Mutating a minibinder against an AraC effector-binding domain

The target was an AraC effector-binding domain-containing protein from Bacillaceae.

Target sequence, possibly a single domain of the protein: MQGQIVYKEGFSVVGVAQKRSKLNKRDEDIVKALWEQMEQNYSTIPHRKHDHIMTGICLPPFENDYFYITGVEVNDPTTIPKGMNVHTFPAYTYIQYEHKGTFESLHKTYEMIQKNWLSKSGHQAIPGPTLEIVDTSTHFNVDNDIVIKIHIPIKIGQ

Starting minibinder sequence: SREKARAAEIVAFYILQLKGNPSKALLEIVMSFIESVDESDTEDEVIIEGGKEAKKALEEVKKTEDFEEQRRMLIKILEKLKERLTA

Predicted starting complex, target first:
């Protein structure tokens, strides 16, 4: 798949962060639960930039552990629901790929990105937030096929 | 080493985040990251010693209640760690 280059300015997400580990056998169940809870609760977040966009964010992993954030972009992060936090990121250039499938199959798409698509793109992944952007305007269910726009932070090719 | 270079890049990422517009959640994430470096199952002596030094300095951060003071202390801890990892 040929990726699309996307420049994204600095932005803020209101949501919930959870520490994840690829050594945890229940890691996928944890992620699905985070997305279900966000789908049920995102309408409580004021000043949402888009009404039907939810964003997952992988912070750079260290060894087997990383932080994962589920939330929504906001224009104004000054009012935050109880139990949520604001997370703010600077501008990055990303390469965007599309996942069509279940959350369980998402790892196969990342494997294709790493081994085939990004490696042949001429661009280098850099430490930064990896974005998983989901449009929920159609029926959203964590157990069904979904479309995820995956954004990998990059340094434009050498 | 690749492991040391990787750690340095992640440290640089967190320094950038702390110098931007951080929230309380970011401070907690950074503190958890520092503990993970100390708990790392690595044989790289620079990472081991840098992690111990950073974890020890973290104790003063935990005694501090002021958000901006914690932020500055964490930046200083991470800048020292980055210097060790890139030396």
């Amino acid at each position: 798949m040929q990726g699309q280059i996307v420049y994204k300015e600095g932005f803020s997400v209101v949501g919930v962060a959870q520490k994840r580990s690829k050594l945890n056998k229940r890691d996928e169940d944890i992620v699905k639960a985070l997305w279900e809870q966000m789908e049920q609760n995102y309408s409580t977040i004021p000043h949402r930039k888009h009404d039907h966009i939810m964003t997952g964010i992988c912070l750079p992993p260290f060894e087997n552990d990383y932080f994962y954030i589920t939330g929504v972009e906001v224009n104004d992060p000054t009012t935050i629901p109880k139990g949520m936090n604001v997370h703010t990121f600077p501008a990055y250039t990303y390469i965007q790929y599309e996942h069509k499938g279940t959350f369980e199959s998402l790892h196969k798409t990342y494997e294709m990105i790493q081994k085939n698509w990004l490696s042949k793109s001429g661009h280098q992944a850099i430490p930064g937030p990896t974005l998983e952007i989901v449009d929920t305007s159609t029926h959203f269910n964590v157990d069904n096929d979904i479309v995820i726009k995956i954004h990998i932070p990059i340094k434009i090719g050498q | 080493s690749r492991e040391k270079a990787r750690a340095a890049e992640i440290v640089a990422f967190y320094i950038l985040q702390l110098k931007g517009n951080p929230s309380k959640a970011l401070l907690e994430i950074v503190m958890s990251f520092i503990e993970s470096v100390d708990e790392s199952d690595t044989e790289d002596e620079v990472i081991i010693e840098g992690g111990k030094e950073a974890k020890k300095a973290l104790e003063e951060v935990k005694k501090t209640e002021d958000f901006e003071e914690q932020r500055r202390m964490l930046i200083k801890i991470l800048e020292k760690l980055k210097e060790r990892l890139t030396a």

Every structure and binding outcome described here was predicted by computer, and none was measured.

The first candidate carried E9Y in the binder's first helix and was predicted to bind far more weakly than the starting design, which remained the running best. The glutamate had rested against target P127, and the tyrosine reached target I126 as well. Elsewhere, binder S32 lost its hydrogen bond to target K19, but these contacts did not readily explain so large a drop.

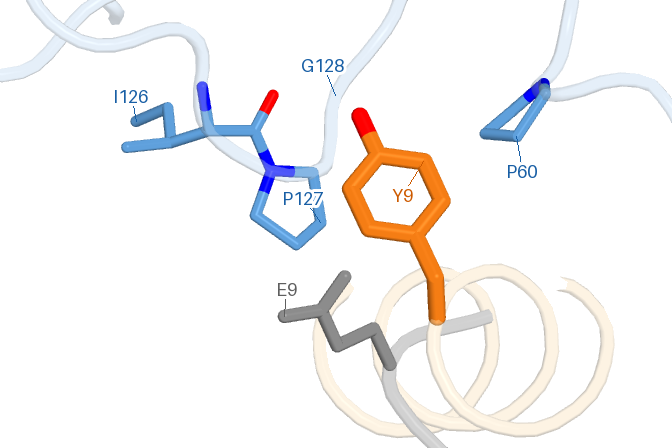
E9Y near target I126 and P127, with the old side chain in gray, the new one in orange and target residues in blue. Each close-up shows one of several predicted models, with close polar atoms joined by dashes; the text goes by what most predictions agree on, which may be fewer bonds.

Y14E and L16V, both in the first helix, brought a large predicted loss. Binder Y14 had grazed target L59 and P60, and binder L16 had grazed target P90 and Y92. The mutant could not be placed reliably on the target. A charge beside nonpolar L59 and P60 may have been costly, though neither mutation was tested alone.

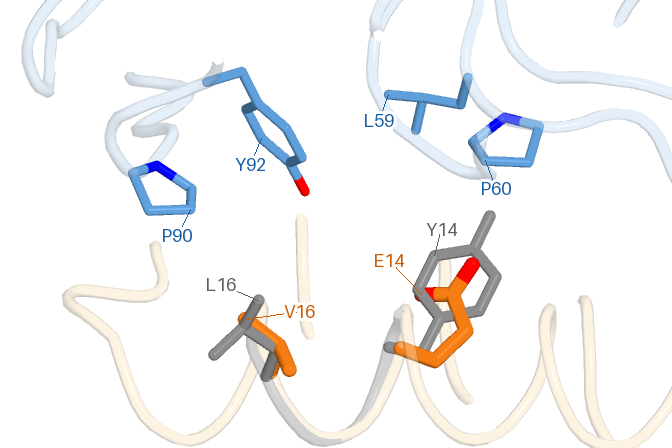
Y14E and L16V laid onto the earlier design's pose, near target L59, P60, P90 and Y92.

Pairing L16I with A25S left predicted binding about the same, and neither was kept. The isoleucine gave up the leucine's faint contact with target P90 and Y92, while serine in the second helix sat against target N85 as alanine had. Both positions appeared to tolerate these modest changes.

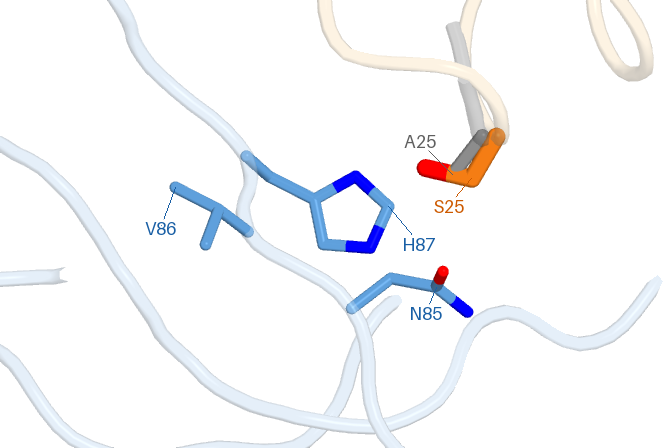
A25S beside target N85, V86 and H87.

A candidate combining A7P, F13A and Y14I underperformed badly in silico. These first-helix residues had all touched the target: A7 lightly at F62, F13 more fully at P60 and G128, and Y14 lightly at L59 and P60. No dependable binding arrangement emerged afterward. Proline tends to disrupt helices, and removing the aromatic rings took away packing surface, so either could have contributed.

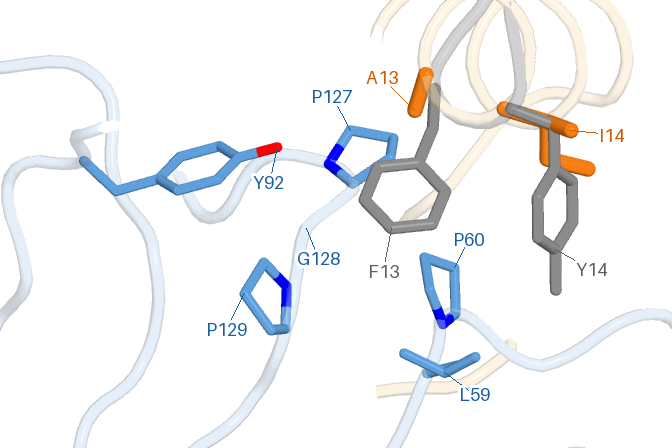
F13A and Y14I laid onto the earlier design's pose, near target L59, P60, P127 and G128.

R6Y, I29Q and D41A together were predicted to destabilize the complex severely. In the first helix, position 6 traded a hydrogen bond to the backbone of target P61 for contact with target P127. In the second, glutamine kept the isoleucine's contact with target F67 but lost target L59, and binder S32 slipped off F67. Loop position 41 stopped brushing target E63. A polar amide on a hydrophobic patch was one plausible cause among several.

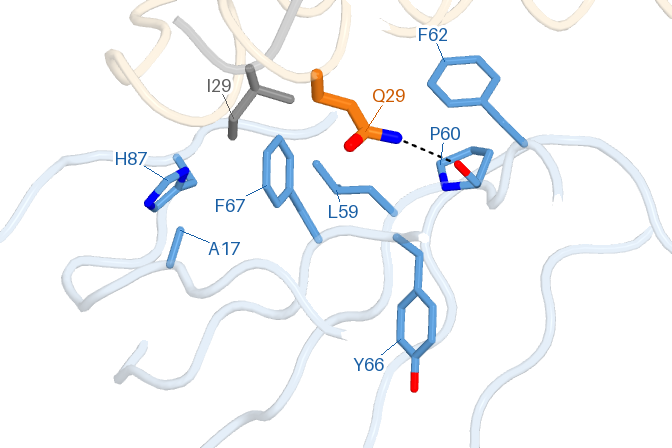
I29Q among target L59, F62, F67 and H87.

Next came S36M and T42S, which were predicted to boost binding. The small second-helix serine at 36 had scarcely reached target K19 and F62, whereas methionine settled against both, along with target D65 and F67. In the binder's loop, S42 began to graze target E63 and the D41 backbone gained a hydrogen bond to it, although binder S32 lost its bond to target K19. A flexible, nonpolar side chain filling space beside aromatic rings seemed the likeliest benefit, but its effect was not isolated. This candidate became the running best.

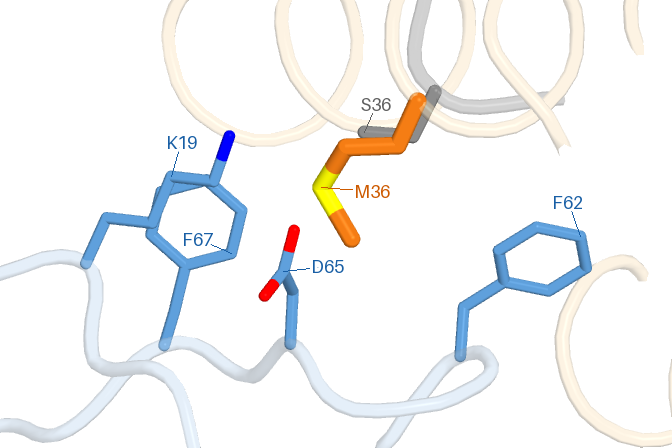
S36M with target K19, F62, D65 and F67.

With F13Q, I29T and F33L, the binder was predicted to bind much more weakly than the running best. Binder F13 had covered target L59, P60, P127 and G128, while in the second helix I29 had met target L59 and F67, and F33 had met target F62. The mutant's position on the target was uncertain, probably because smaller or more polar side chains stripped away too much hydrophobic surface at once.

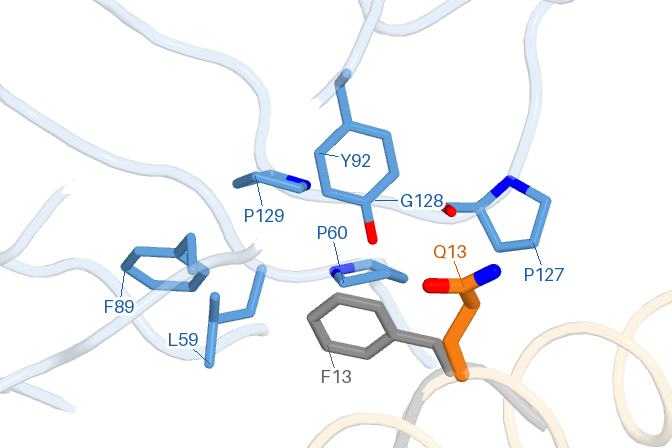
F13Q laid onto the earlier design's pose, near target L59, P60, P127 and G128.

The single mutation L16K outperformed the running best in silico and was carried forward. Leucine had only skimmed target P90 and Y92, but lysine lay properly against P90. Its long carbon chain may have reached the proline ring while leaving the charged tip in water, a reach that the isoleucine and valine tried earlier lacked.

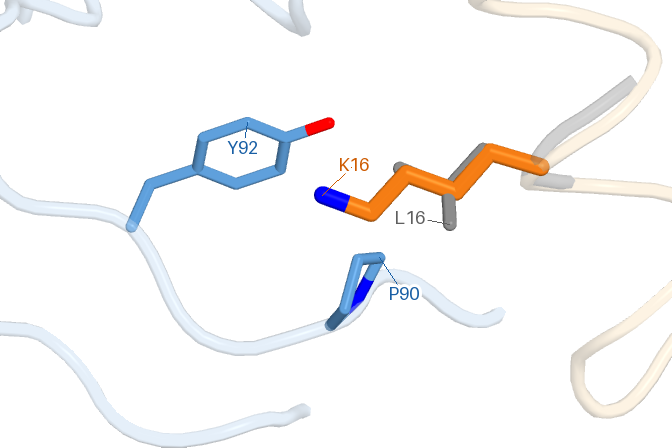
L16K beside target P90 and Y92.

L81F, in the fourth helix, was predicted to diminish binding and was dropped. Neither side chain made lasting contact with the target. Even so, binder M36 lost contact with target F62, and binder S40 and D41 lost their hydrogen bonds to target E63. The bulkier ring may have altered the binder's own packing enough to disturb the interface indirectly.

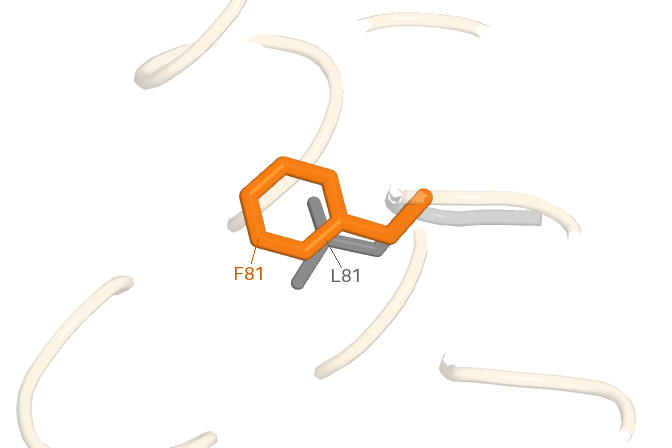
L81F, with no target residue close enough to be drawn.

For the loop mutation S40D, the result was a large predicted loss. Serine had touched target F62 and hydrogen-bonded to target E63. Aspartate still touched F62 but replaced the bond with a negative charge close to the glutamate's, which suggested repulsion. Binder D41 also lost its backbone bond to E63, and binder I10 and F13 came away from target F62 and P127, respectively.

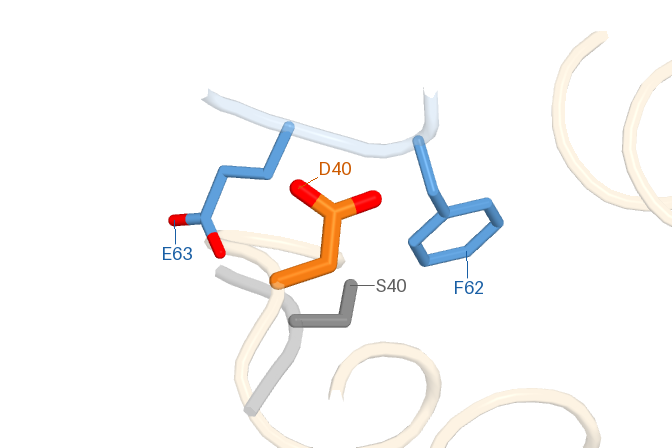
S40D near target F62 and E63, with the old binder laid onto the new pose.

The combination of Q17E, V37F and D41Q was predicted to diminish binding sharply. In the running best, first-helix Q17 hydrogen-bonded to the backbone of target T88 and leaned on target F89, second-helix V37 touched target F62, and the D41 backbone bonded to target E63. The mutant had no trustworthy placement. Crowding at F62 or the new charge at binder position 17 could have been responsible, but the effects could not be separated.

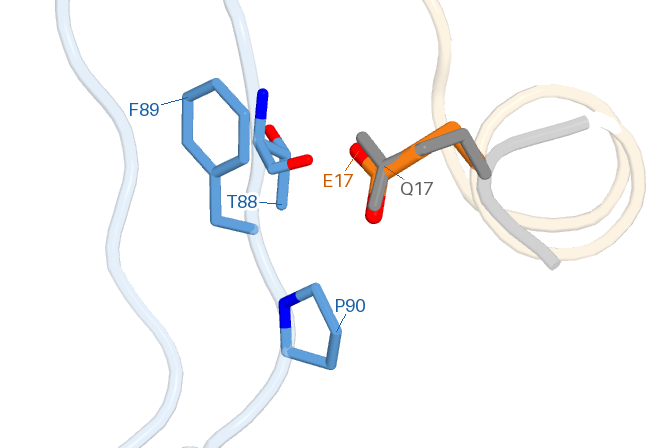
Q17E beside target T88, F89 and P90.

I29L and F33Y, both in the second helix, underperformed by a wide margin in silico. Leucine held on to target F67 but missed target L59, while tyrosine met target F62 as phenylalanine had. In the neighboring helix, binder I10 lost F62 and binder Q17 lost target T88 and F89. A shifted branch and an added hydroxyl look conservative, but they may have upset how the helices sat together on the target.

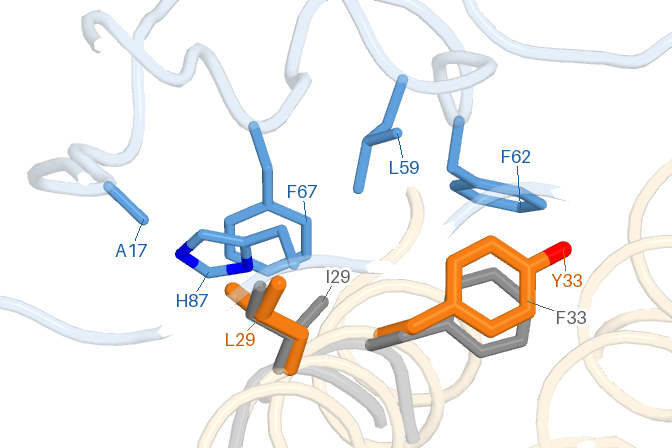
I29L and F33Y with target L59, F62 and F67.

Q17M made essentially no difference to predicted binding, and the running best kept its glutamine. Methionine preserved the contact with target F89 but gave up the hydrogen bond to the backbone of target T88. Either that bond contributed little or nonpolar contact made up for it.

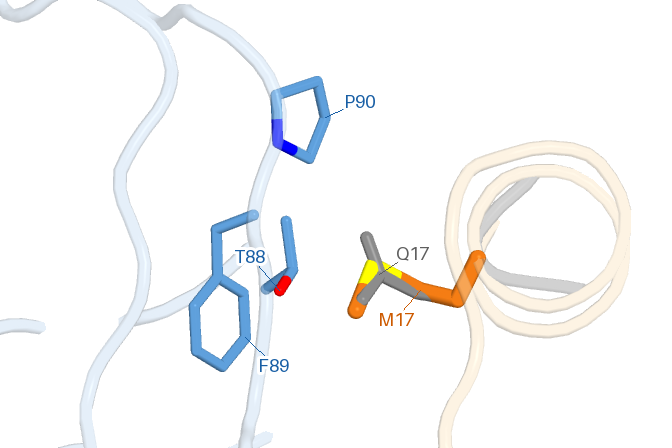
Q17M beside target T88, F89 and P90.

A candidate with E3D, D38S and D41K was predicted to bind more tightly and became the running best. Binder E3 in the first helix and D41 in the loop had both held negative charges near target E63. The shorter D3 no longer engaged the target, and K41 kept the backbone hydrogen bond to E63 while reversing the charge. Second-helix position 38 had no regular contact before or after. Binder N21 also gained contact with target T88, and the binder's S42 backbone bonded to E63. Reduced repulsion was a reasonable explanation, though no single mutation could be credited, and removing the D41 charge had not rescued earlier combinations.

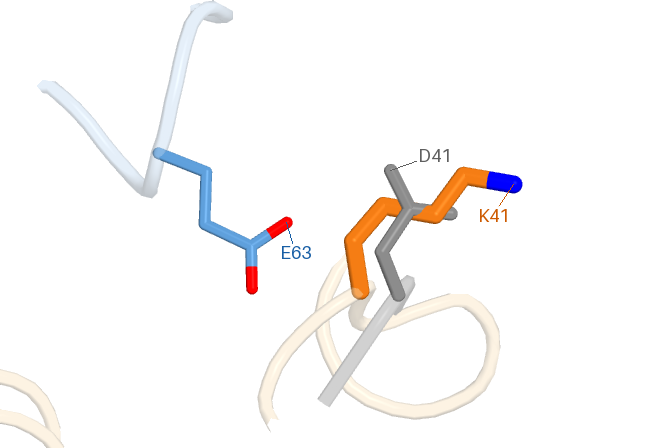
D41K next to target E63.

A25F with I29V produced a predicted loss. Where alanine had touched only target N85, phenylalanine also reached target A17 and H87. The shorter valine kept target F67 but lost target L59, as did binder F13, and binder N21 left target T88. The added surface at position 25 may not have offset the thinner packing around L59, or the ring itself may have displaced the helix.

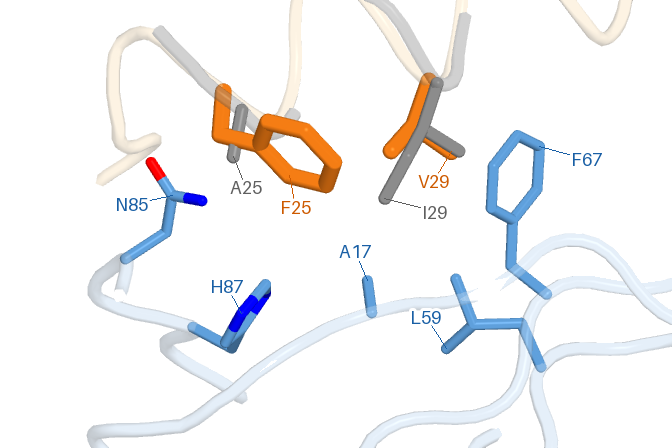
A25F and I29V among target A17, L59, F67, N85 and H87.

The loop mutation N21E performed on a par with the running best in silico and was not adopted. Glutamate lay against target T88 just as asparagine had, suggesting that this spot could accept a longer side chain and a negative charge.

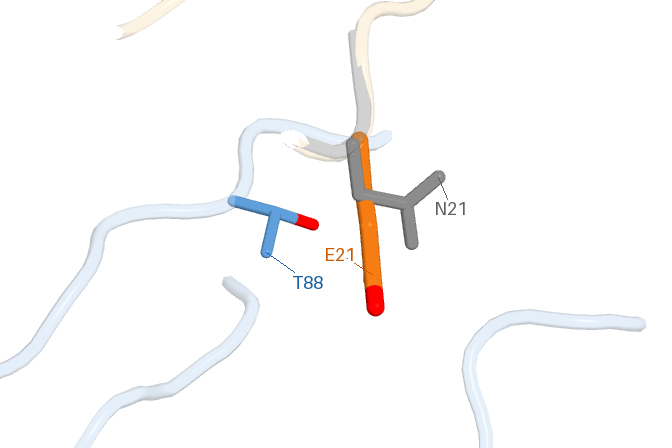
N21E next to target T88.

I10L and F13D, in the first helix, were predicted to destabilize the complex greatly. The binder shifted on the target, with position 10 moving from target P60 and F62 to target T88. Aspartate retained none of the phenylalanine's contacts with target L59, P60, P127 and G128, and binder Q17 and N21 lost their hold around T88. A small, charged group was probably a poor match for that nonpolar surface, although I10L may have shared the blame.

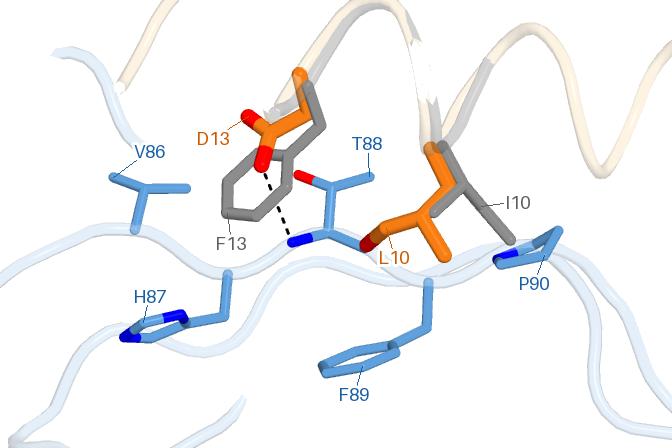
F13D and I10L near target V86, H87, T88, F89 and P90, with the old binder laid onto the new pose.

The candidate bearing Y14R and S32A was predicted to bind far more weakly. The first-helix tyrosine had by now been resting against target L59, whereas arginine only brushed L59 and P60. Alanine in the second helix kept the serine's contact with target F67. Binder I10, F13 and K16 lost target F62, L59 and P90, respectively. These losses along the first helix hinted that the charge at 14 was the problem, without proving it.

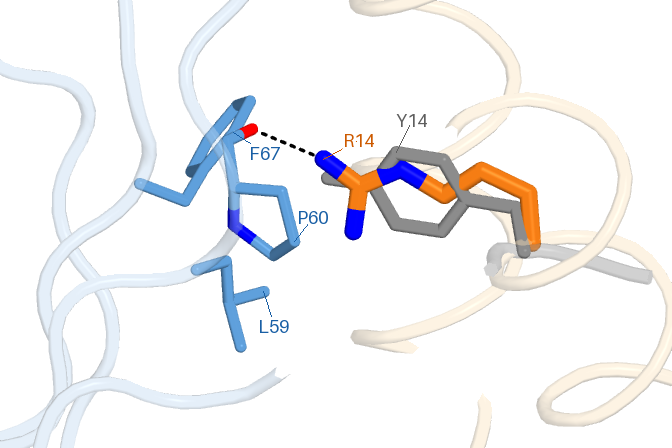
Y14R near target L59, P60 and F67.

The overall best design carried E3D, L16K, S36M, D38S, D41K and T42S. It was predicted to bind far more tightly than the starting design, and its interface was modelled with confidence.

Final sequence: SRDKARAAEIVAFYIKQLKGNPSKALLEIVMSFIEMVSESKSEDEVIIEGGKEAKKALEEVKKTEDFEEQRRMLIKILEKLKERLTA

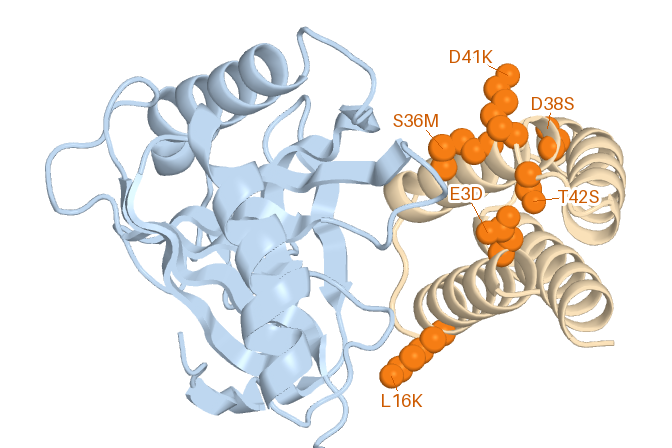
The whole final complex, with the target in pale blue, the binder in pale orange and side chains that differ from the start as orange spheres.

The predictions favored a binder that covered target L59, P60, F62 and F67 with closely fitted hydrophobic side chains. On the first helix, that meant isoleucine at 10 and aromatic rings at 13 and 14, with F13 extending to target P127 and G128. On the second, it meant isoleucine at 29, phenylalanine at 33, a long methionine at 36 and a compact valine at 37. Every candidate that replaced binder F13, Y14, I29 or F33 underperformed in silico, though each carried more than one mutation.

Around that patch, the predictions favored lysine at binder position 16 against target P90, and a loop offering hydrogen bonds to target E63 through S40 and the backbone of K41 and S42. Binder R6 and S23 bonded to the target backbone at P61 and V86, while binder positions 17, 21 and 25 tolerated methionine, glutamate and serine, respectively. The predictions argued against negative charge near target E63, tyrosine at binder position 9 and phenylalanine at the noncontacting binder position 81. On the less direct evidence of combined mutations, they also argued against small, charged or strongly polar replacements for the binder's hydrophobic contacts.